# Reading the interface of a minibinder against a DUF3293 protein

The target is a DUF3293 domain-containing protein from an Acidimicrobiaceae bacterium: MREITEELWEEYLTARLDVLLPQGDRVELRDCGTEYFGARSAVVLTAWNPMGEEVDLEENERKNAELAMDLAALSVDFLPCIGSSADTSYREAGFIAFDLDEELAIGLLRKYRQLGYYFALGRTIECRLSDSDEKREVKEISTR

The starting binder has 93 residues: MSEEERKVVASLKQGNVEVKVIELGENEVRLRIRFKSKKSGKWKTKVIDVEIPAEGLKAVPVYDEEEGAQTALVLVNLKKKEVKAFYDPLEEQ

Computed backbone of the complex, before any changes:
């Protein structure tokens, strides 16, 4: 069992979540919430770097293709979503899946050995852990 | 008009990627994929023949040799005669 440090939480809570639209544009989930997508609930997840351990790009791409097939088999609507660190030095490819049942989402996270995921509804985004009931709210982008 | 065009079972034209899915046999399709190279900005074409598993779903990575990386992921659903494509954004700075 791996405990999540405050430093790792900070990375999760400050990450950018760029949703890729079919026409090539992007929307940032912290900026628009799920209102842009008809106010559906959404889960952001990835198959990259299980347990936070780097694997080569080809394996990450292969695992994400498997995750895409799993989402398609569940008949949920989904789009590509890129998680990146606040300074954009680190990026992970993943997906935003709409109306995905939490139990199914956790099952996918365990299959791909992922530490956590994001849940969004309306303007609220939470980072939730896969192996505990810990969760913390991601703050909206400041309007200073 | 062409024989190949008559066998198109799904197609997609979406931003920087276009796909035609052409039936070749019971469990085999040809993917004609056009995509915009991220490095050069020019459109390229790939033709890939693939077998589709019995459940009818296949995910096909599309590599751009110019970039040395995956540029798109094409998802074929043969049972529903649908195709999706996800243009790869990982090269963005």
């Amino acid at each position: 069992m791996r405990e999540i440090t405050e430093e790792l939480w900070e990375e999760y809570l400050t990450a950018r979540l760029d949703v890729l639209l079919p026409q090539g544009d992007r929307v940032e989930l912290r900026d628009c919430g799920t209102e842009y997508f008809g106010a559906r609930s959404a889960v952001v997840l990835t198959a990259w770097n299980p347990m936070g351990e780097e694997v080569d790009l080809e394996e990450n791409e292969r695992k994400n293709a498997e995750l895409a097939m799993d989402l398609a088999a569940l008949s949920v609507d989904f789009l590509p979503c890129i998680g990146s660190s606040a300074d954009t030095s680190y990026r992970e490819a993943g997906f935003i899946a709409f109306d995905l049942d939490e139990e199914l989402a956790i099952g996918l996270l365990r299959k791909y050995r992922q530490l956590g995921y994001y849940f969004a509804l309306g303007r609220t985004i939470e980072c939730r852990l896969s192996d505990s009931d810990e969760k913390r709210e991601v703050k909206e982008i400041s309007t200073r | 008009m062409s024989e190949e065009e008559r066998k198109v079972v799904a197609s997609l034209k979406q931003g920087n990627v276009e796909v035609k899915v052409i039936e070749l046999g019971e469990n085999e399709v040809r993917l004609r994929i056009r995509f915009k190279s991220k490095k050069s900005g020019k459109w390229k074409t790939k033709v890939i023949d693939v077998e589709i598993p019995a459940e009818g779903l296949k995910a096909v990575p599309v590599y751009d040799e110019e970039e040395g990386a995956q540029t798109a992921l094409v998802l074929v659903n043969l049972k529903k005669k649908e195709v999706k494509a996800f243009y790869d954004p990982l090269e963005e700075q």

The target's site includes a helix that runs from charged E58, E61 and R62 to nonpolar A65, A68, M69, A72 and A73. Nearby strands offer hydrophobic L20, F78, P80 and I82 and basic R26 and R91, while loops add P22, Q23 and W48. All structures and binding outcomes here are computed, not measured.

Each trial makes one or more swaps in the template, the best design so far. The starting binder has no reliably modelled position on the target.

## The binder's strands and loops

Trial 1. Is F86L predicted to bring about stronger binding than the template's?

Result: No, predicted binding roughly matches it. Neither the ring nor the smaller leucine in the binder's seventh strand gives a dependable pose, so the template stays.

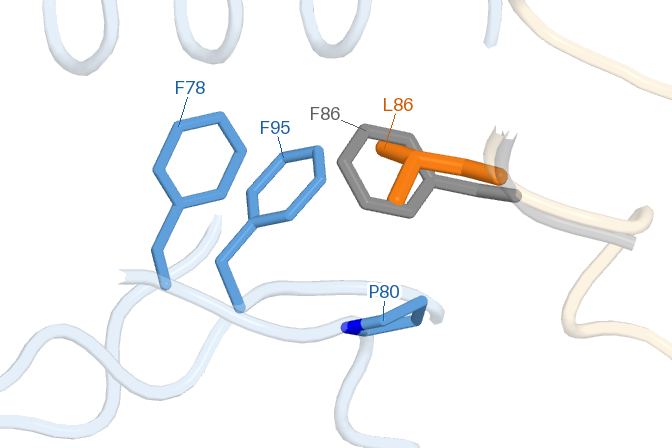
F86L is shown with the old side chain in gray, the new one in orange and target F78, P80 and F95 in blue. Each close-up shows one of several predicted models, with close polar atoms joined by dashes; the discussion ignores those that don't recur across predictions.

Trial 2. How would you describe the impact of Q14L, K80I and D88P on modelled binding?

Result: Negative, most likely. Polar groups disappear from the binder's first strand and two loops, but without a reliable pose, contacts cannot explain the decline.

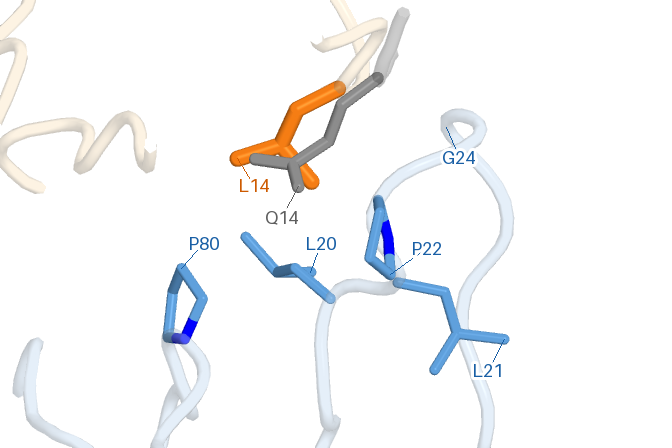
Q14L is shown near target L20, P22 and G24, with the old binder laid onto the new pose.

Trial 3. What is the expected affinity change for A59Y?

Result: A decrease. A bulky ring replaces a methyl group in the binder's fifth strand. The pose remains uncertain, as does the cause.

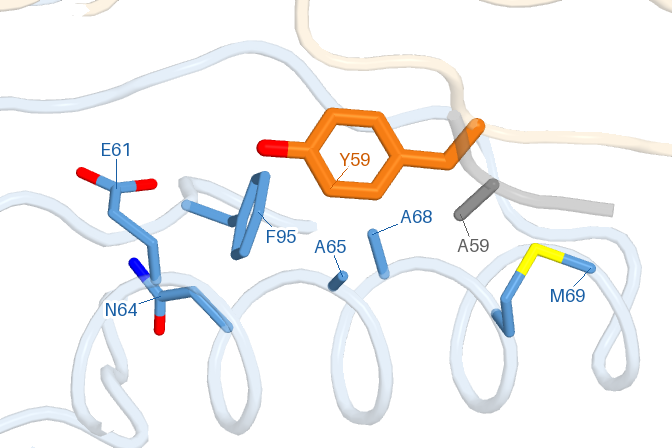
A59Y is shown near target A65, A68 and M69.

Trial 4. Following L57V, Q70N and P89E, how does the binder compare with the template?

Result: It is predicted to bind worse. Two binder side chains shorten and a loop proline becomes acidic, again with no trustworthy contacts to interpret.

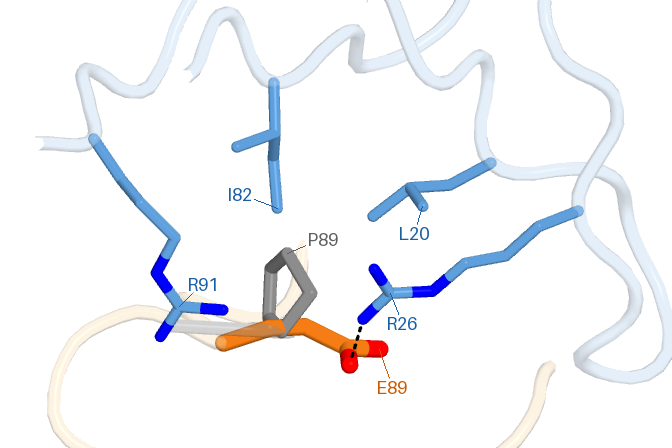
P89E is shown near target L20, R26, I82 and R91.

## Around the target helix and a binder loop

Trial 5. Does P61R bring about stronger predicted binding?

Result: Yes, far stronger, and this variant becomes the template. A credible pose appears, with binder R61 in the fifth strand forming salt bridges to target E58 and E61 and lying against R62 and A65. Arginine plausibly complements this acidic patch, and removing proline may also regularize the strand.

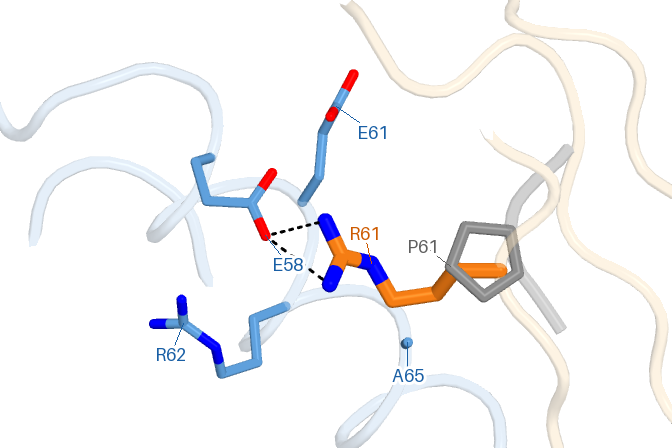
P61R is shown with target E58, E61, R62 and A65.

Trial 6. What impact does Q70Y have on modelled binding?

Result: A negative one, most likely. Binder Q70, in the sixth strand, rests against target E61, whereas tyrosine only grazes target E58. A new hydrogen bond from binder K80 to target S75 apparently fails to compensate.

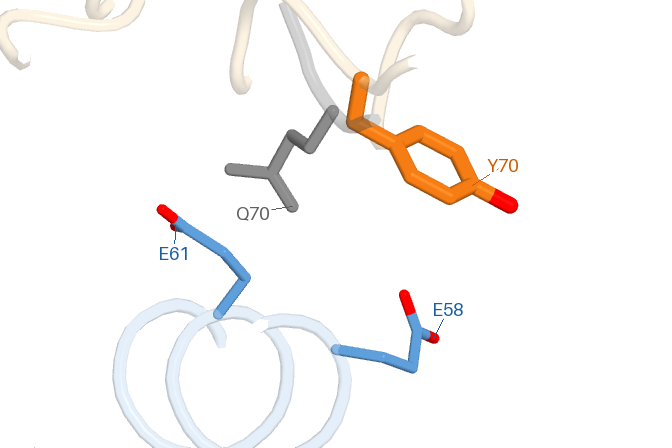
Q70Y is shown with target E58 and E61.

Trial 7. What affinity change is expected for N16R?

Result: An increase, and the swap is kept. Neither residue in this binder loop touches the target consistently, so the contacts leave the gain unexplained.

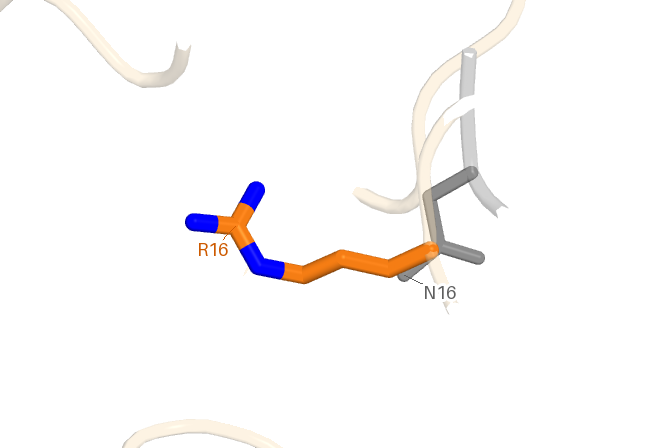
N16R is shown with no target residue close enough to draw.

Trial 8. After A59L, R61D and E92H, how does the binder compare with the template?

Result: It is predicted to bind far worse, and its pose becomes unreliable. In the template, binder A59 meets target M69, binder R61 pairs with target E58, and binder E92 has no lasting partner. Aspartate probably repels the acidic patch, though leucine could also crowd the helix.

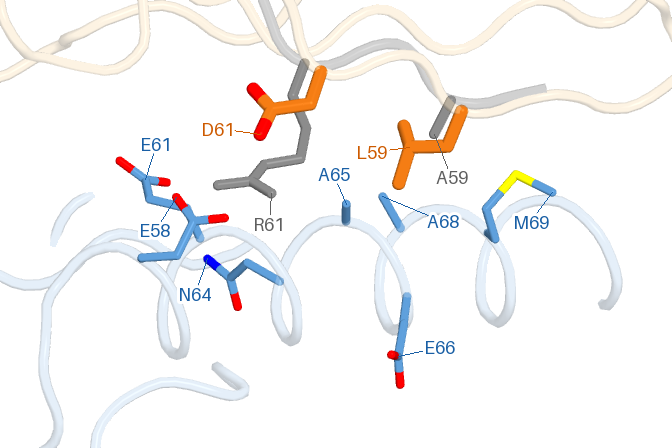
R61D and A59L are laid onto the earlier pose beside target E58, E61, A65 and M69.

## The binder's seventh strand, tail and helix-facing side

Trial 9. Do K84H, A85L and Y87I strengthen predicted binding?

Result: No, it weakens greatly. In the binder's seventh strand, position 84 loses a salt bridge to target D77 and a hydrogen bond to the backbone of target F78. Binder I87 only brushes target L20, where tyrosine fits closely, and position 85 stays marginal. The blame cannot be assigned to one swap.

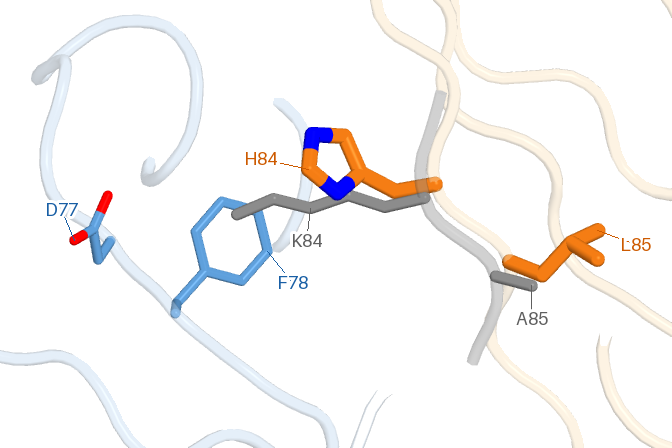
K84H and A85L are shown with target D77 and F78.

Trial 10. How would you describe the effect of K38P, F86Y and D88I on modelled binding?

Result: Positive, most likely, and all three carry forward. Binder position 88 trades contact with target I82 and a salt bridge to R91 for packing against L20 and P80, which plausibly suits isoleucine. The ring at binder 86 keeps target F78 and P80 but leaves L79 and F95, while binder 38 stays out of contact. Elsewhere, binder R16 engages target P22 and Q23, and binder K84 loses its polar links.

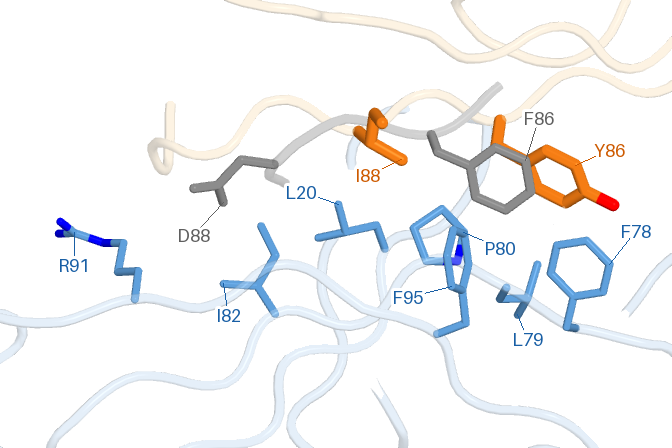
F86Y and D88I are shown with target L20, F78, P80, I82 and R91.

Trial 11. What is the expected affinity change for K58E?

Result: None to speak of, so the template stays. Either residue in the binder's fifth strand merely skims target M69, which may be why reversing the charge matters little.

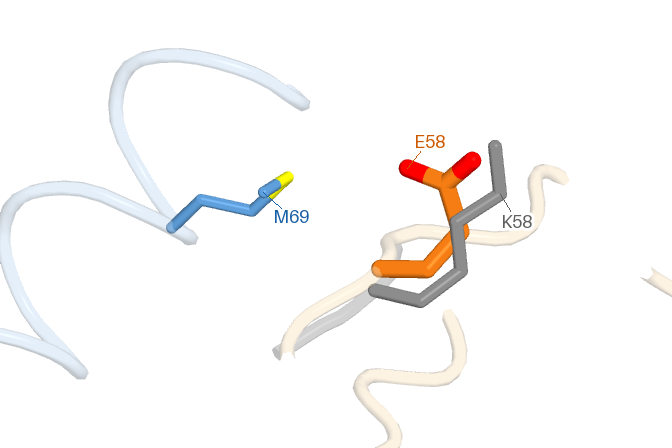
K58E is shown with target M69.

Trial 12. Following Q70N, how does the binder compare with the template?

Result: It is predicted to bind worse. Asparagine, one carbon shorter, seems unable to reach target E61 as glutamine does. Binder R61 also loses its salt bridge to that residue.

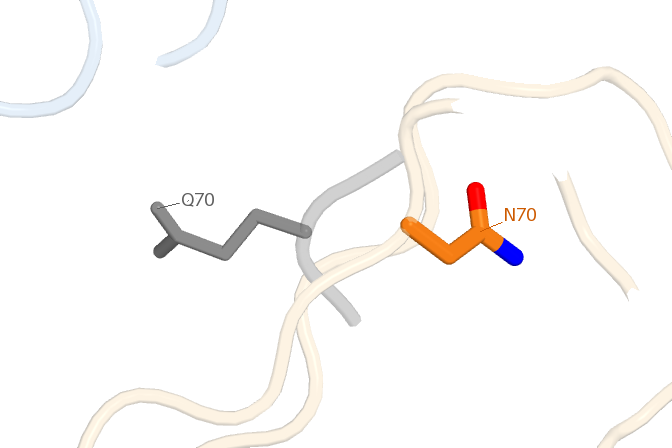
Q70N is shown with the old binder laid onto the new pose and no target residue near enough to draw.

Trial 13. Do R16K, Y87E and E91Q bring about stronger predicted binding?

Result: No, it weakens sharply, and the pose shifts. Binder position 16 lets go of target P22, Q23 and G24, binder 87 leaves target G24, and binder 91 loses its salt bridge to target R91 and its backbone hydrogen bond to R26. Any of these losses could contribute.

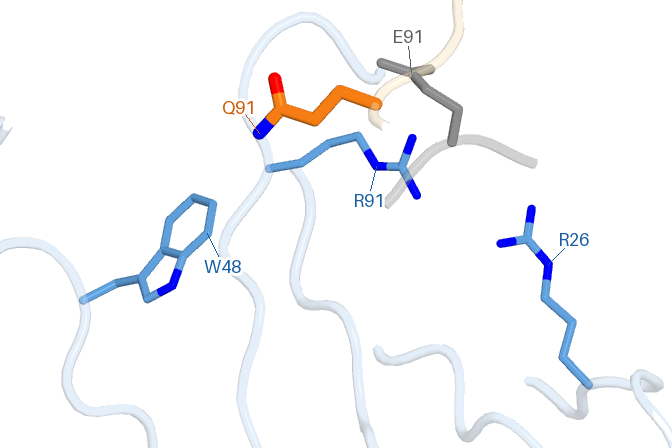
E91Q is shown with target R26, W48 and R91.

Trial 14. What impact do K58E, E67T and L90F have on modelled binding?

Result: A positive one, most likely, and all three join the template. In the binder's tail, F90 keeps leucine's contacts with target W48, I82 and R91, adds target E92 and A93, and moves its backbone hydrogen bond from target R26 to R91. Binder Y63 takes over from Q70 against target E61. The broader ring is a plausible contributor, since binder 58 and 67 make little or no contact, but it is never tested alone.

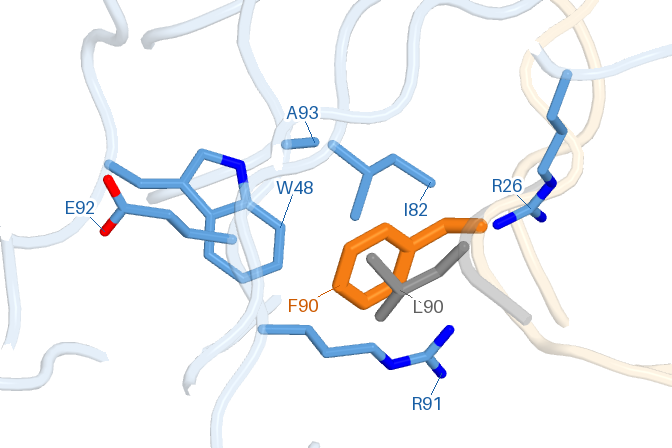
L90F is shown with target R26, W48, I82, R91, E92 and A93.

## Along the target helix and the P22 loop

Trial 15. What affinity change is expected for L57M, Q70H and K80L?

Result: A large decrease. Binder loop position 57 keeps target M69 and A72 but loses A73, and binder 80 loses a faint touch on target S75. Binder H70 gains a hydrogen bond to target E61 as binder Y63 loses one, so the new bond may simply displace another.

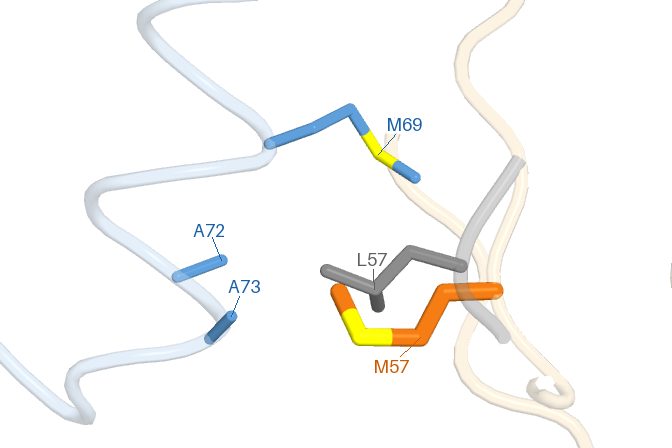
L57M is shown with target M69, A72 and A73.

Trial 16. After R16N, how does the binder compare with the template?

Result: It is predicted to bind comparably, and the template keeps R16. Asparagine preserves the hydrogen bonds to the backbone of target P22 and Q23, though it loses G24. In this template, loop placement may matter more than charge.

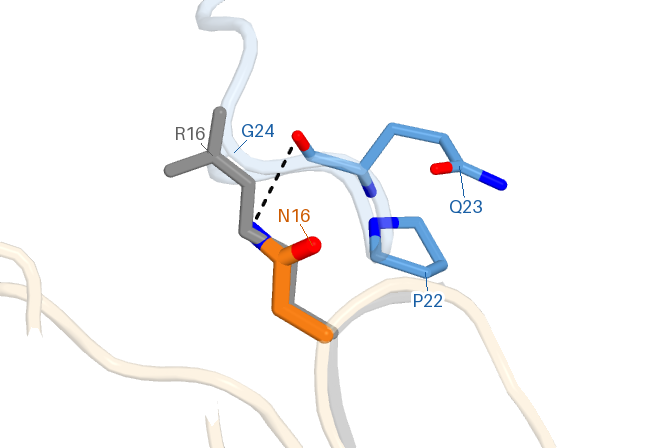
R16N is shown with target P22, Q23 and G24.

Trial 17. Do E58R, Y87A and E92D strengthen predicted binding?

Result: No, it falls steeply. Binder positions 58 and 92 remain peripheral, but A87 loses tyrosine's contact with target G24, and binder R16 releases target P22 and Q23. The ring may support that loop contact, although the charge reversal could also matter.

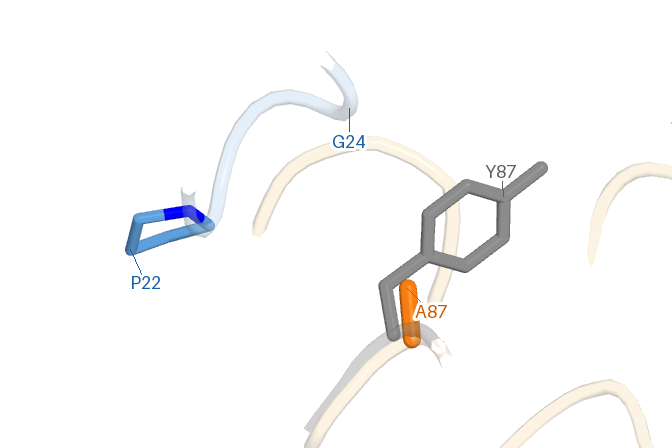
Y87A is shown with target P22 and G24.

Trial 18. How would you describe the impact of K84W on modelled binding?

Result: Strongly negative, most likely, with no dependable pose left. Binder K84 has no persistent target partner in this template, so lost contacts do not explain it. Tryptophan may be too bulky for this part of the seventh strand.

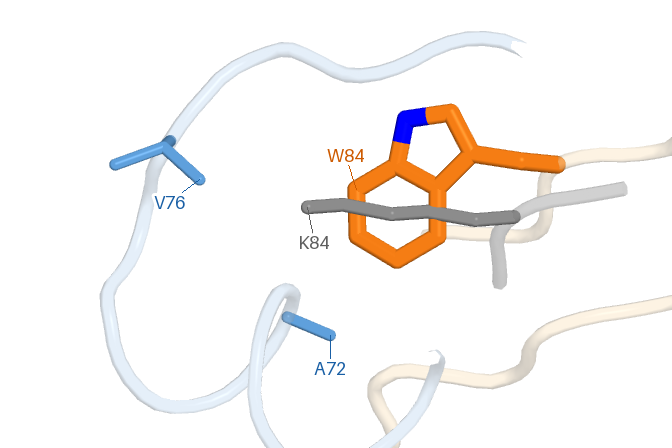
K84W is shown with target A72 and V76.

Trial 19. What is the expected affinity change for L73Q?

Result: A large decrease, and the pose becomes uncertain. Binder L73, in the sixth strand, covers target A65. A polar amide probably fares poorly against a methyl group that cannot hydrogen-bond with it.

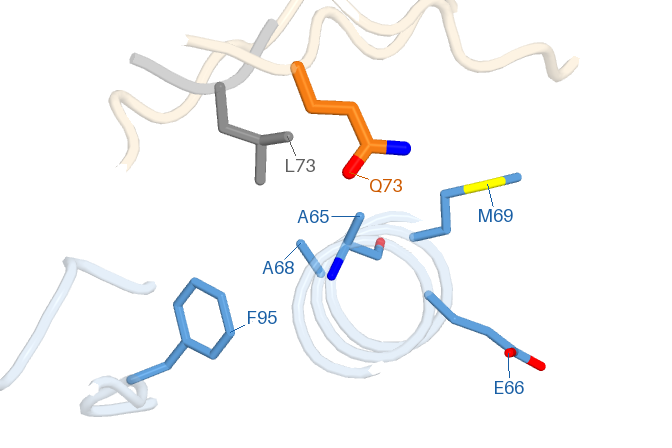
L73Q is shown with target A65, A68, M69 and F95.

## The whole interface

The best design comes from trial 14 and carries N16R, K38P, K58E, P61R, E67T, F86Y, D88I and L90F. Its interface is confidently modelled, and it is predicted to bind far better than the start.

Its sequence is: MSEEERKVVASLKQGRVEVKVIELGENEVRLRIRFKSPKSGKWKTKVIDVEIPAEGLEAVRVYDEETGAQTALVLVNLKKKEVKAYYIPFEEQ

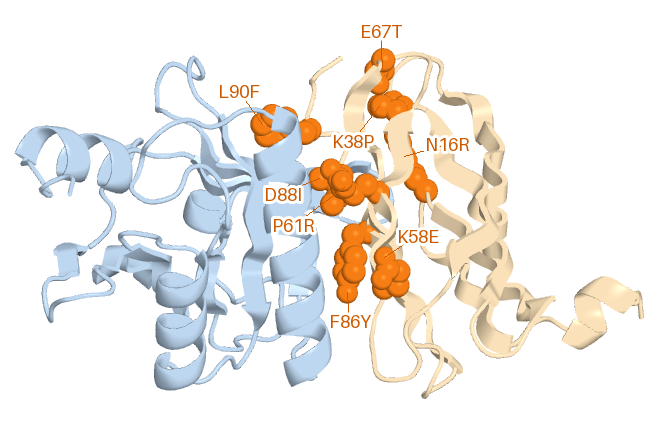
The final complex shows the target in pale blue, the binder in pale orange and the changed side chains as orange spheres.

Along the target helix, the predictions favor arginine at binder 61 facing target E58 and E61, the largest gain from a lone swap. Binder Y63 adds a hydrogen bond there. The helix's nonpolar stretch suits nonpolar partners: binder L73 on target A65, L75 on A68, A59 on M69, and L57 on M69, A72 and A73.

Across the target's strands, the favored design places binder Y86 and I88 against target P80, binder Y87 against target G24, and binder F90 among target W48, I82 and R91, with acidic binder E91 pairing with that arginine. Support for these choices comes from combined swaps. Binder 16 hydrogen-bonds to the target's P22 loop and, in the final setting, accepts arginine or asparagine.

On the binder, the predictions disfavor polar glutamine at 73, bulky tryptophan at 84, and tyrosine or asparagine at 70. They also argue against combinations that put an acid at 61 or remove the ring at 87.